The target was a 3-hydroxyisobutyrate dehydrogenase-like beta-hydroxyacid dehydrogenase from Actinomycetes.

Target sequence: MYVMWAGFMHGAAMVAPAGVTAGEFAAMATPWLTAMTGAFQGFAAVVDGGDYTVEGQQSLQFSNLSDLLAASSDQGISTEVVAMAQRLIQRQIDAGHGEEGFARIIESIRQPG

Starting minibinder sequence: SKNREKMEKILEEQKEEMEERIKNFSEEKKEKVYEQFEKQEEAALKIVDKREKLDNEALLSILAVLVRDLIDSTIIAVANQ

Computed backbone of the complex, before any changes:
């Protein structure tokens, strides 16, 4: 829960310099985050099954947070939250798993570099 | 307004990229992705429409980054349903 809230606070901090209030950001983010919880059971099944294969442009190599990193840096805010997520992703890409699905990043946590 | 027109152009380009990424999804999954995109498109345009500042490139840039992140997340989530 605290890690999820850190992500929310990052988003709110990132949009504030452009004049978007935290309330406006929350109104946009709340229904979207609710919808994304629909992936949890699918992610869990992949992790429990141990087969991270996916097809096409859903693969991990297309999850690139460089735009978020640049936007955060340009706003003068900490990149810690985005950089942490990018490191989990990049570790699996560097290990040759870029054609696998997003659930693969759990292996970055299981096997810390 | 200029900001709205610019945002609409950004959203159309992102929609085209989204459509390529989901071209092999079932029609049911495509509908779920389009539904989420339309909701986020409306939210972004509402934020732009509240601001009458001429040429607000910082706002447009940040909203473009958010929408791209939302598209990527939606594709991943629907693929895992």
């Amino acid at each position: 829960m605290y890690v999820m809230w850190a992500g929310f606070m990052h988003g709110a901090a990132m949009v504030a310099p452009a004049g978007v209030t935290a309330g406006e950001f929350a109104a946009m983010a709340t229904p979207w985050l609710t919808a994304m919880t629909g992936a949890f059971q699918g992610f869990a099944a992949v992790v429990d099954g141990g087969d991270y294969t996916v097809e096409g442009q859903q693969s991990l190599q297309f999850s690139n947070l460089s735009d978020l990193l640049a936007a955060s840096s340009d706003q003068g805010i900490s990149t810690e939250v985005v950089a942490m997520a990018q490191r989990l992703i990049q570790r699996q890409i560097d290990a040759g798993h870029g054609e696998e699905g997003f659930a693969r990043i759990i292996e970055s946590i299981r096997q810390p570099g | 307004s200029k900001n709205r027109e610019k945002m609409e152009k950004i959203l159309e380009e992102q929609k085209e990229e989204m459509e390529e990424r989901i071209k092999n999804f079932s029609e049911e999954k495509k509908e779920k992705v389009y539904e989420q995109f339309e909701k986020q498109e409306e939210a972004a345009l509402k934020i732009v429409d509240k601001r009458e500042k001429l040429d607000n490139e910082a706002l447009l840039s940040i909203l473009a980054v958010l929408v791209r992140d939302l598209i990527d997340s939606t594709i991943i989530a629907v693929a895992n349903q």

All structures and outcomes here were computed, and none was confirmed by experiment.

The first candidate carried Leu66→Ile in the binder's third helix, where leucine lay against target Met14, Val15, Phe25 and Met28. The mutation left the predicted stability of the complex about unchanged, and the starting design remained the running best. Isoleucine held these contacts except Phe25, and binder Arg68 lost its salt bridge to target Asp67, so neither lost interaction seemed essential.

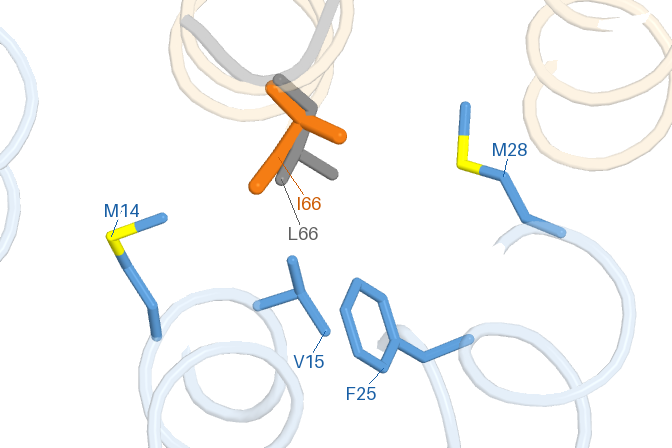
Leu66→Ile beside target Met14, Val15, Phe25 and Met28, with the old side chain gray, the new one orange and target residues blue. Dashes in these pictures mark polar contacts in a single prediction; the discussion ignores those that don't recur across predictions.

Ala43→Ser altered a second-helix residue resting on target Met28. Relative to the running best, it made an equivalent binder in prediction and was not kept. Serine still met Met28, probably because it was nearly as small as alanine.

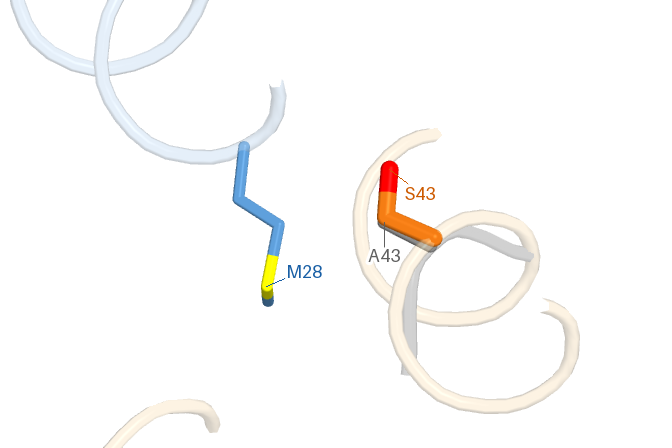
Ala43→Ser beside target Met28.

The next candidate paired Arg21→Leu with Ala77→Trp. Arg21, in the first helix, hydrogen-bonded to the backbone of target Gln57, while Ala77, in the third, touched target Met36. The modelled interaction lost strength, and the pair was dropped. No reliable pose emerged. Tryptophan may have been too bulky for the site, but neither mutation was tested alone.

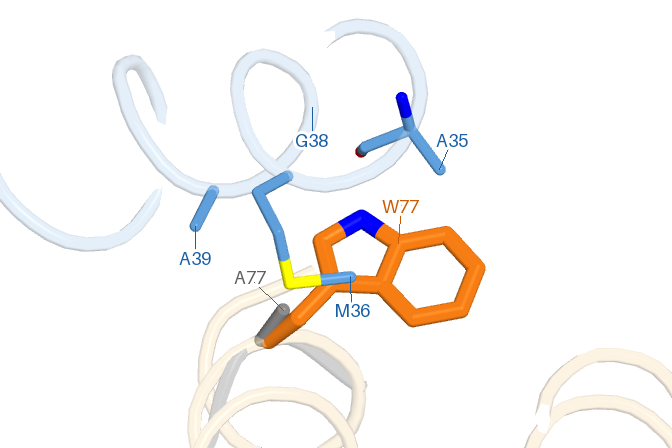
Ala77→Trp among target Ala35, Met36, Gly38 and Ala39.

Gln40→Trp and Ala58→Phe enlarged a second-helix residue that grazed target Met28 and Trp32 and a third-helix residue that grazed target Ala18. The predicted complex was about as stable as before, and neither was kept. Tryptophan settled against target Trp32, and phenylalanine reached target Pro17, Ala18 and Gln75. The contacts did not explain why this extra packing brought no gain.

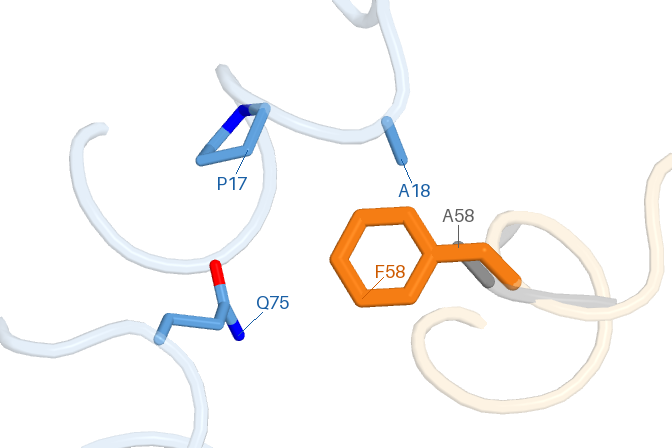
Ala58→Phe beside target Pro17, Ala18 and Gln75.

Leu70→His replaced a third-helix leucine that leaned on target Trp32. It made a poorer predicted binder than the running best and was discarded. The variant could not be placed with confidence; a polar imidazole probably suited this hydrophobic surface less well than leucine.

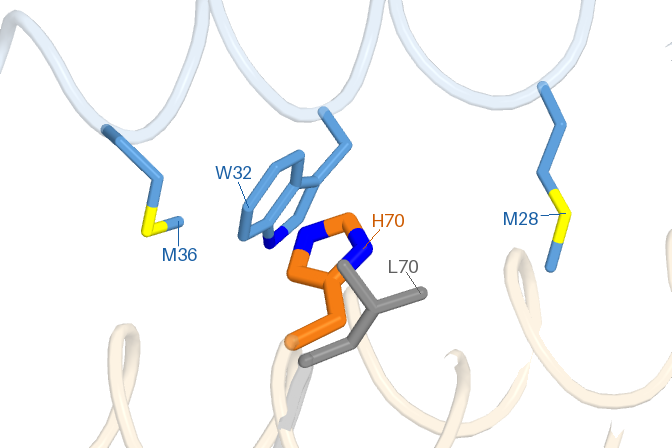
Leu70→His, laid onto the earlier design's pose, near target Met28, Trp32 and Met36.

Arg51→Pro changed a binder loop residue that formed a salt bridge with target Glu24 and a hydrogen bond to the backbone of target Gly19. The computed interaction weakened, so arginine stayed. The new pose was uncertain, but proline could supply neither bond and may also have distorted the loop.

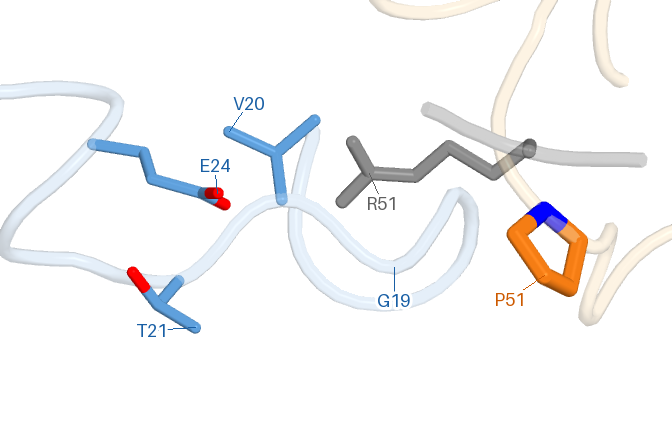
Arg51→Pro near target Gly19, Val20, Thr21 and Glu24.

Lys50→Glu reversed the charge of the neighbouring second-helix residue, which also paired with target Glu24. The mutation destabilized the predicted complex and was rejected. With no dependable pose to inspect, the likeliest explanation was that repulsion between carboxylates had replaced a salt bridge.

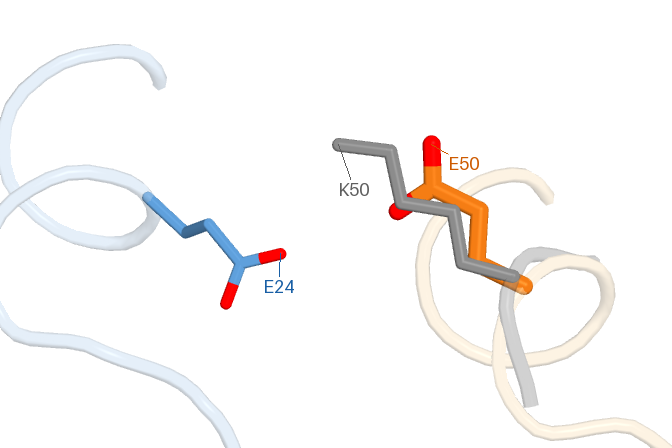
Lys50→Glu beside target Glu24.

Asp72→Thr affected a third-helix residue that only brushed target Phe62 and Ser63. The candidate was predicted to bind less well than the running best and was set aside. Its placement was unresolved, and such faint original contacts did not explain the loss, although β-branched threonine may have sat poorly in the helix.

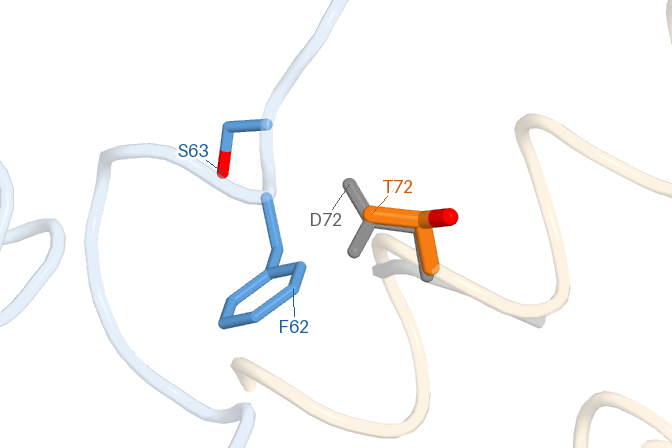
Asp72→Thr near target Phe62 and Ser63.

Thr74→Ile and Ala77→Ser came together in the third helix, where threonine skimmed target Trp32 and Met36 and alanine rested on Met36. The modelled interaction kept roughly its strength, and the running best stood. Both new residues touched what their predecessors had. Elsewhere, gains such as a hydrogen bond from binder Asp72 to target Ser63 may have offset binder Leu66 parting from target Phe25.

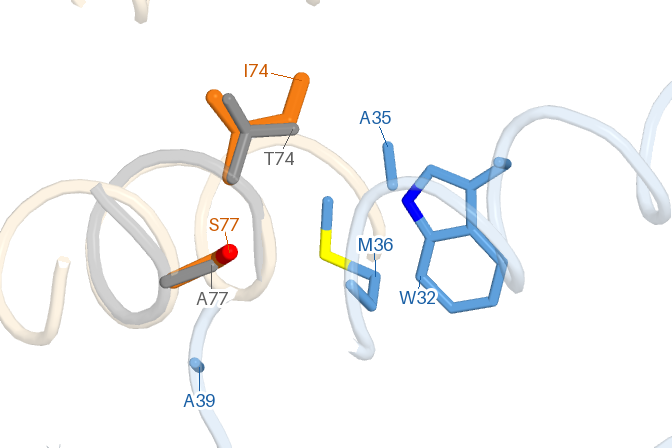
Thr74→Ile and Ala77→Ser near target Trp32, Ala35, Met36 and Ala39.

Phe25→Ser removed a ring from a binder loop that made only glancing contact with target Gln58. The mutation was computed to destabilize the complex and was not adopted. No trustworthy pose resulted. The ring may have supported the binder's own fold, since it contributed so little directly to the interface.

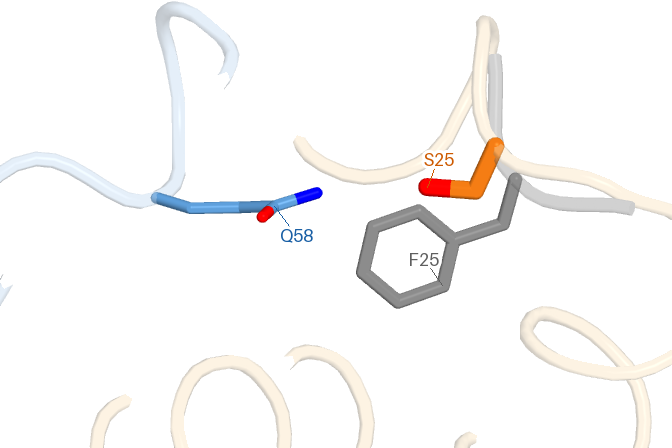
Binder Phe25→Ser near target Gln58.

Asn80→Tyr changed the end of the third helix, where asparagine lay on target Gly42 and Phe43. It made a better predicted binder and became the running best. Tyrosine kept those contacts, extended to target Val46 and Ala103, and hydrogen-bonded to the backbone of target Phe102 and Ala103. It probably succeeded by filling a hydrophobic recess while still offering a polar group to the backbone.

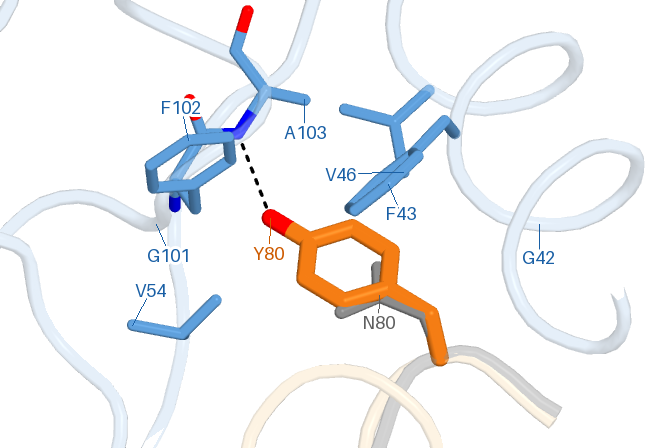
Asn80→Tyr among target Gly42, Phe43, Val46, Phe102 and Ala103.

Leu70→Phe revisited the binder leucine facing target Trp32. The modelled interaction gained strength, and the mutation was carried forward with Tyr80. Phenylalanine spread over target Met28, Ala29 and Trp32, and its backbone hydrogen-bonded to Trp32. Binder Gln40 also traded packing on Trp32 for a hydrogen bond to the backbone of Met28. The broader ring likely covered this nonpolar patch more fully.

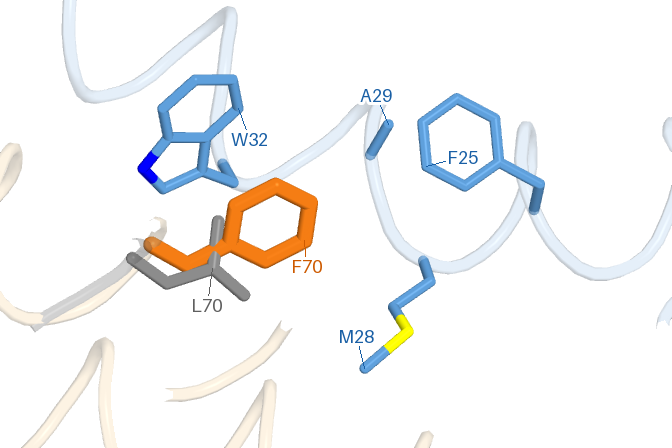
Leu70→Phe among target Phe25, Met28, Ala29 and Trp32.

Phe70→Arg then replaced that ring against target Met28, Ala29 and Trp32. It destabilized the predicted complex, so phenylalanine stayed. Arginine touched the same residues and hydrogen-bonded to the Met28 backbone, while binder Gln40 lost its own bond there. Burying a charge probably cost more than the new bond returned.

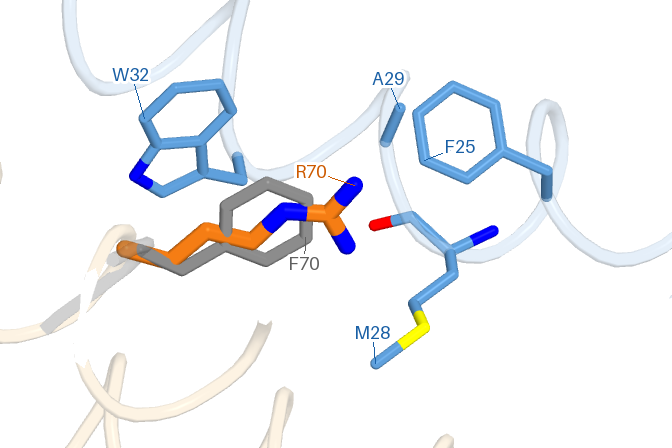
Phe70→Arg among target Phe25, Met28, Ala29 and Trp32.

Gln40→Arg exchanged the glutamine bonded to the backbone of target Met28. Relative to the running best, it made a far poorer predicted binder and was discarded. No clear binding arrangement was found. Tryptophan had been tolerated here in an earlier pair, which suggested that charge near the hydrophobic patch mattered more than bulk.

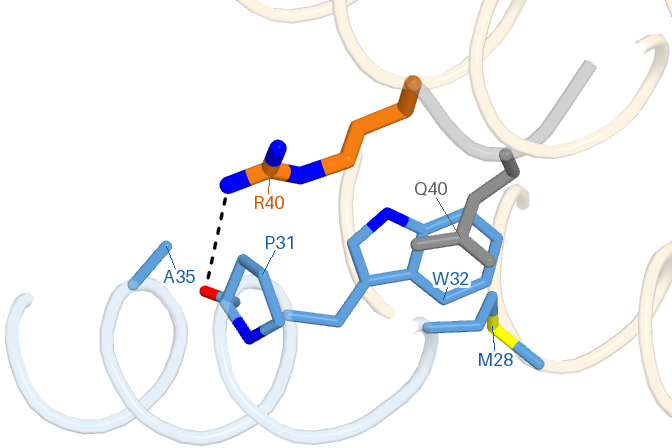
Gln40→Arg near target Met28, Pro31, Trp32 and Ala35.

Another candidate combined Gln40→Leu with Val65→Tyr, Asp72→Lys and Ser73→Tyr in the third helix. Glutamine had bonded to target Met28, valine had touched target Leu68 and Ala71, aspartate had lacked a steady partner, and serine had met target Trp32. The computed interaction strengthened, and all four entered the running best.

Binder Leu40 lay against target Met28 and Trp32. Tyr65 kept valine's contacts and added target Met14 and a hydrogen bond to the Leu68 backbone. Lys72 reached target Ser63 and bonded to the backbone of target Asn64, while Tyr73 spanned target Trp32 and Leu65. Wider hydrophobic coverage and new backbone bonds plausibly helped, but no single mutation could be credited.

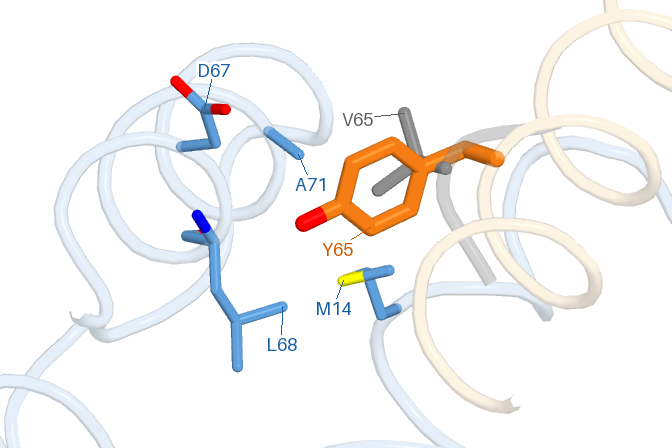
Val65→Tyr among target Met14, Asp67, Leu68 and Ala71.

Phe70→Leu, Tyr73→Ser and Tyr80→Asn restored starting residues, accompanied by Ile76→Leu. Phe70 had covered target Phe25, Ala29 and Trp32; Tyr73, target Trp32 and Leu65; and Tyr80, the target recess around Phe43. Ile76 had scarcely reached target Ser63. The set destabilized the modelled complex and was dropped. Leu76 found target Gln58 and Phe102, but positions 70 and 73 retained only Trp32, and position 80 only Phe43. The lost aromatic packing was the likely cause, consistent with the earlier single mutations at 70 and 80.

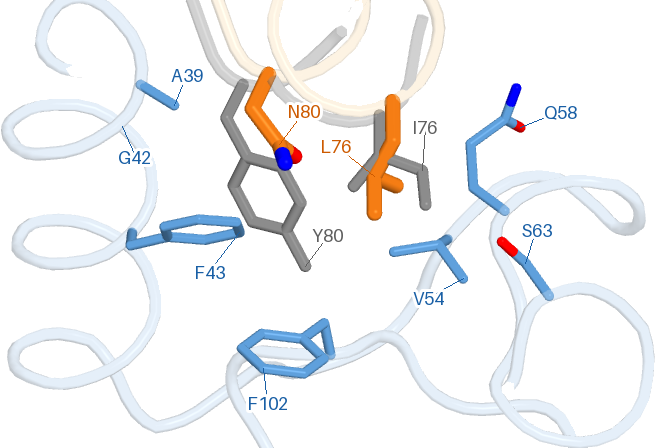
Tyr80→Asn and Ile76→Leu near target Gly42, Phe43, Gln58, Ser63 and Phe102.

Arg21→Met was paired with Leu66→Ile. Arginine had hydrogen-bonded to target Gln57, and leucine had rested on target Phe25 and Met28. The pair made a better predicted binder than the running best and was kept. Methionine hardly touched Gln57, isoleucine shifted to target Val15, and some packing disappeared elsewhere, so the contacts did not explain the gain. Leu66→Ile had been neutral alone, but in a different background, which left the credit unassigned.

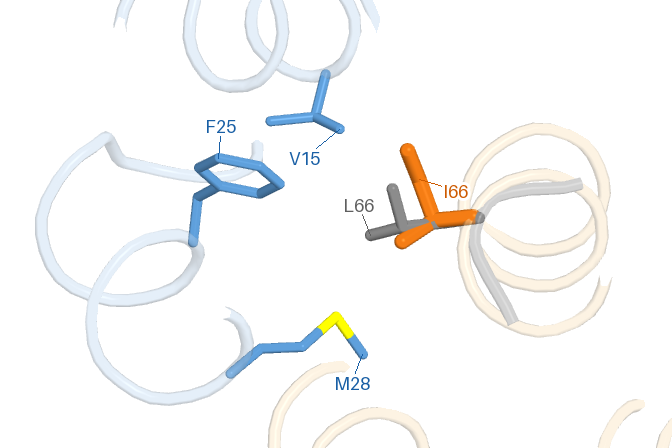
Leu66→Ile near target Val15, Phe25 and Met28.

That candidate was the overall best, with a confidently modelled interface and far better predicted binding than the start. It carried Arg21→Met, Gln40→Leu, Val65→Tyr, Leu66→Ile, Leu70→Phe, Asp72→Lys, Ser73→Tyr and Asn80→Tyr.

Final sequence: SKNREKMEKILEEQKEEMEEMIKNFSEEKKEKVYEQFEKLEEAALKIVDKREKLDNEALLSILAYIVRDFIKYTIIAVAYQ

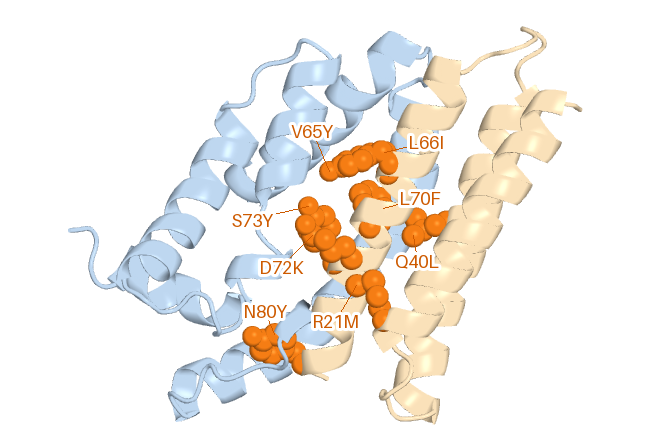
The whole final complex, with the target pale blue, the binder pale orange and side chains that differ from the start as orange spheres.

The predictions favored a third helix that laid aromatic side chains across the target's hydrophobic surface. The clearest cases were binder Phe70 against target Trp32, and binder Tyr80 beside target Phe43, bonding to the backbone of Phe102 and Ala103. Tyrosines at binder positions 65 and 73, leucine at 40 and lysine at 72 were supported only as a group, as were Met21 and Ile66. The predictions also favored keeping positive residues at binder positions 50 and 51, opposite target Glu24, while small side chains sufficed at 43 and 77.

They argued against histidine or arginine at binder position 70, arginine at 40, glutamate at 50, proline at 51 and threonine at 72. They also disfavored trading the binder's Phe25 for serine, however little that ring touched the target.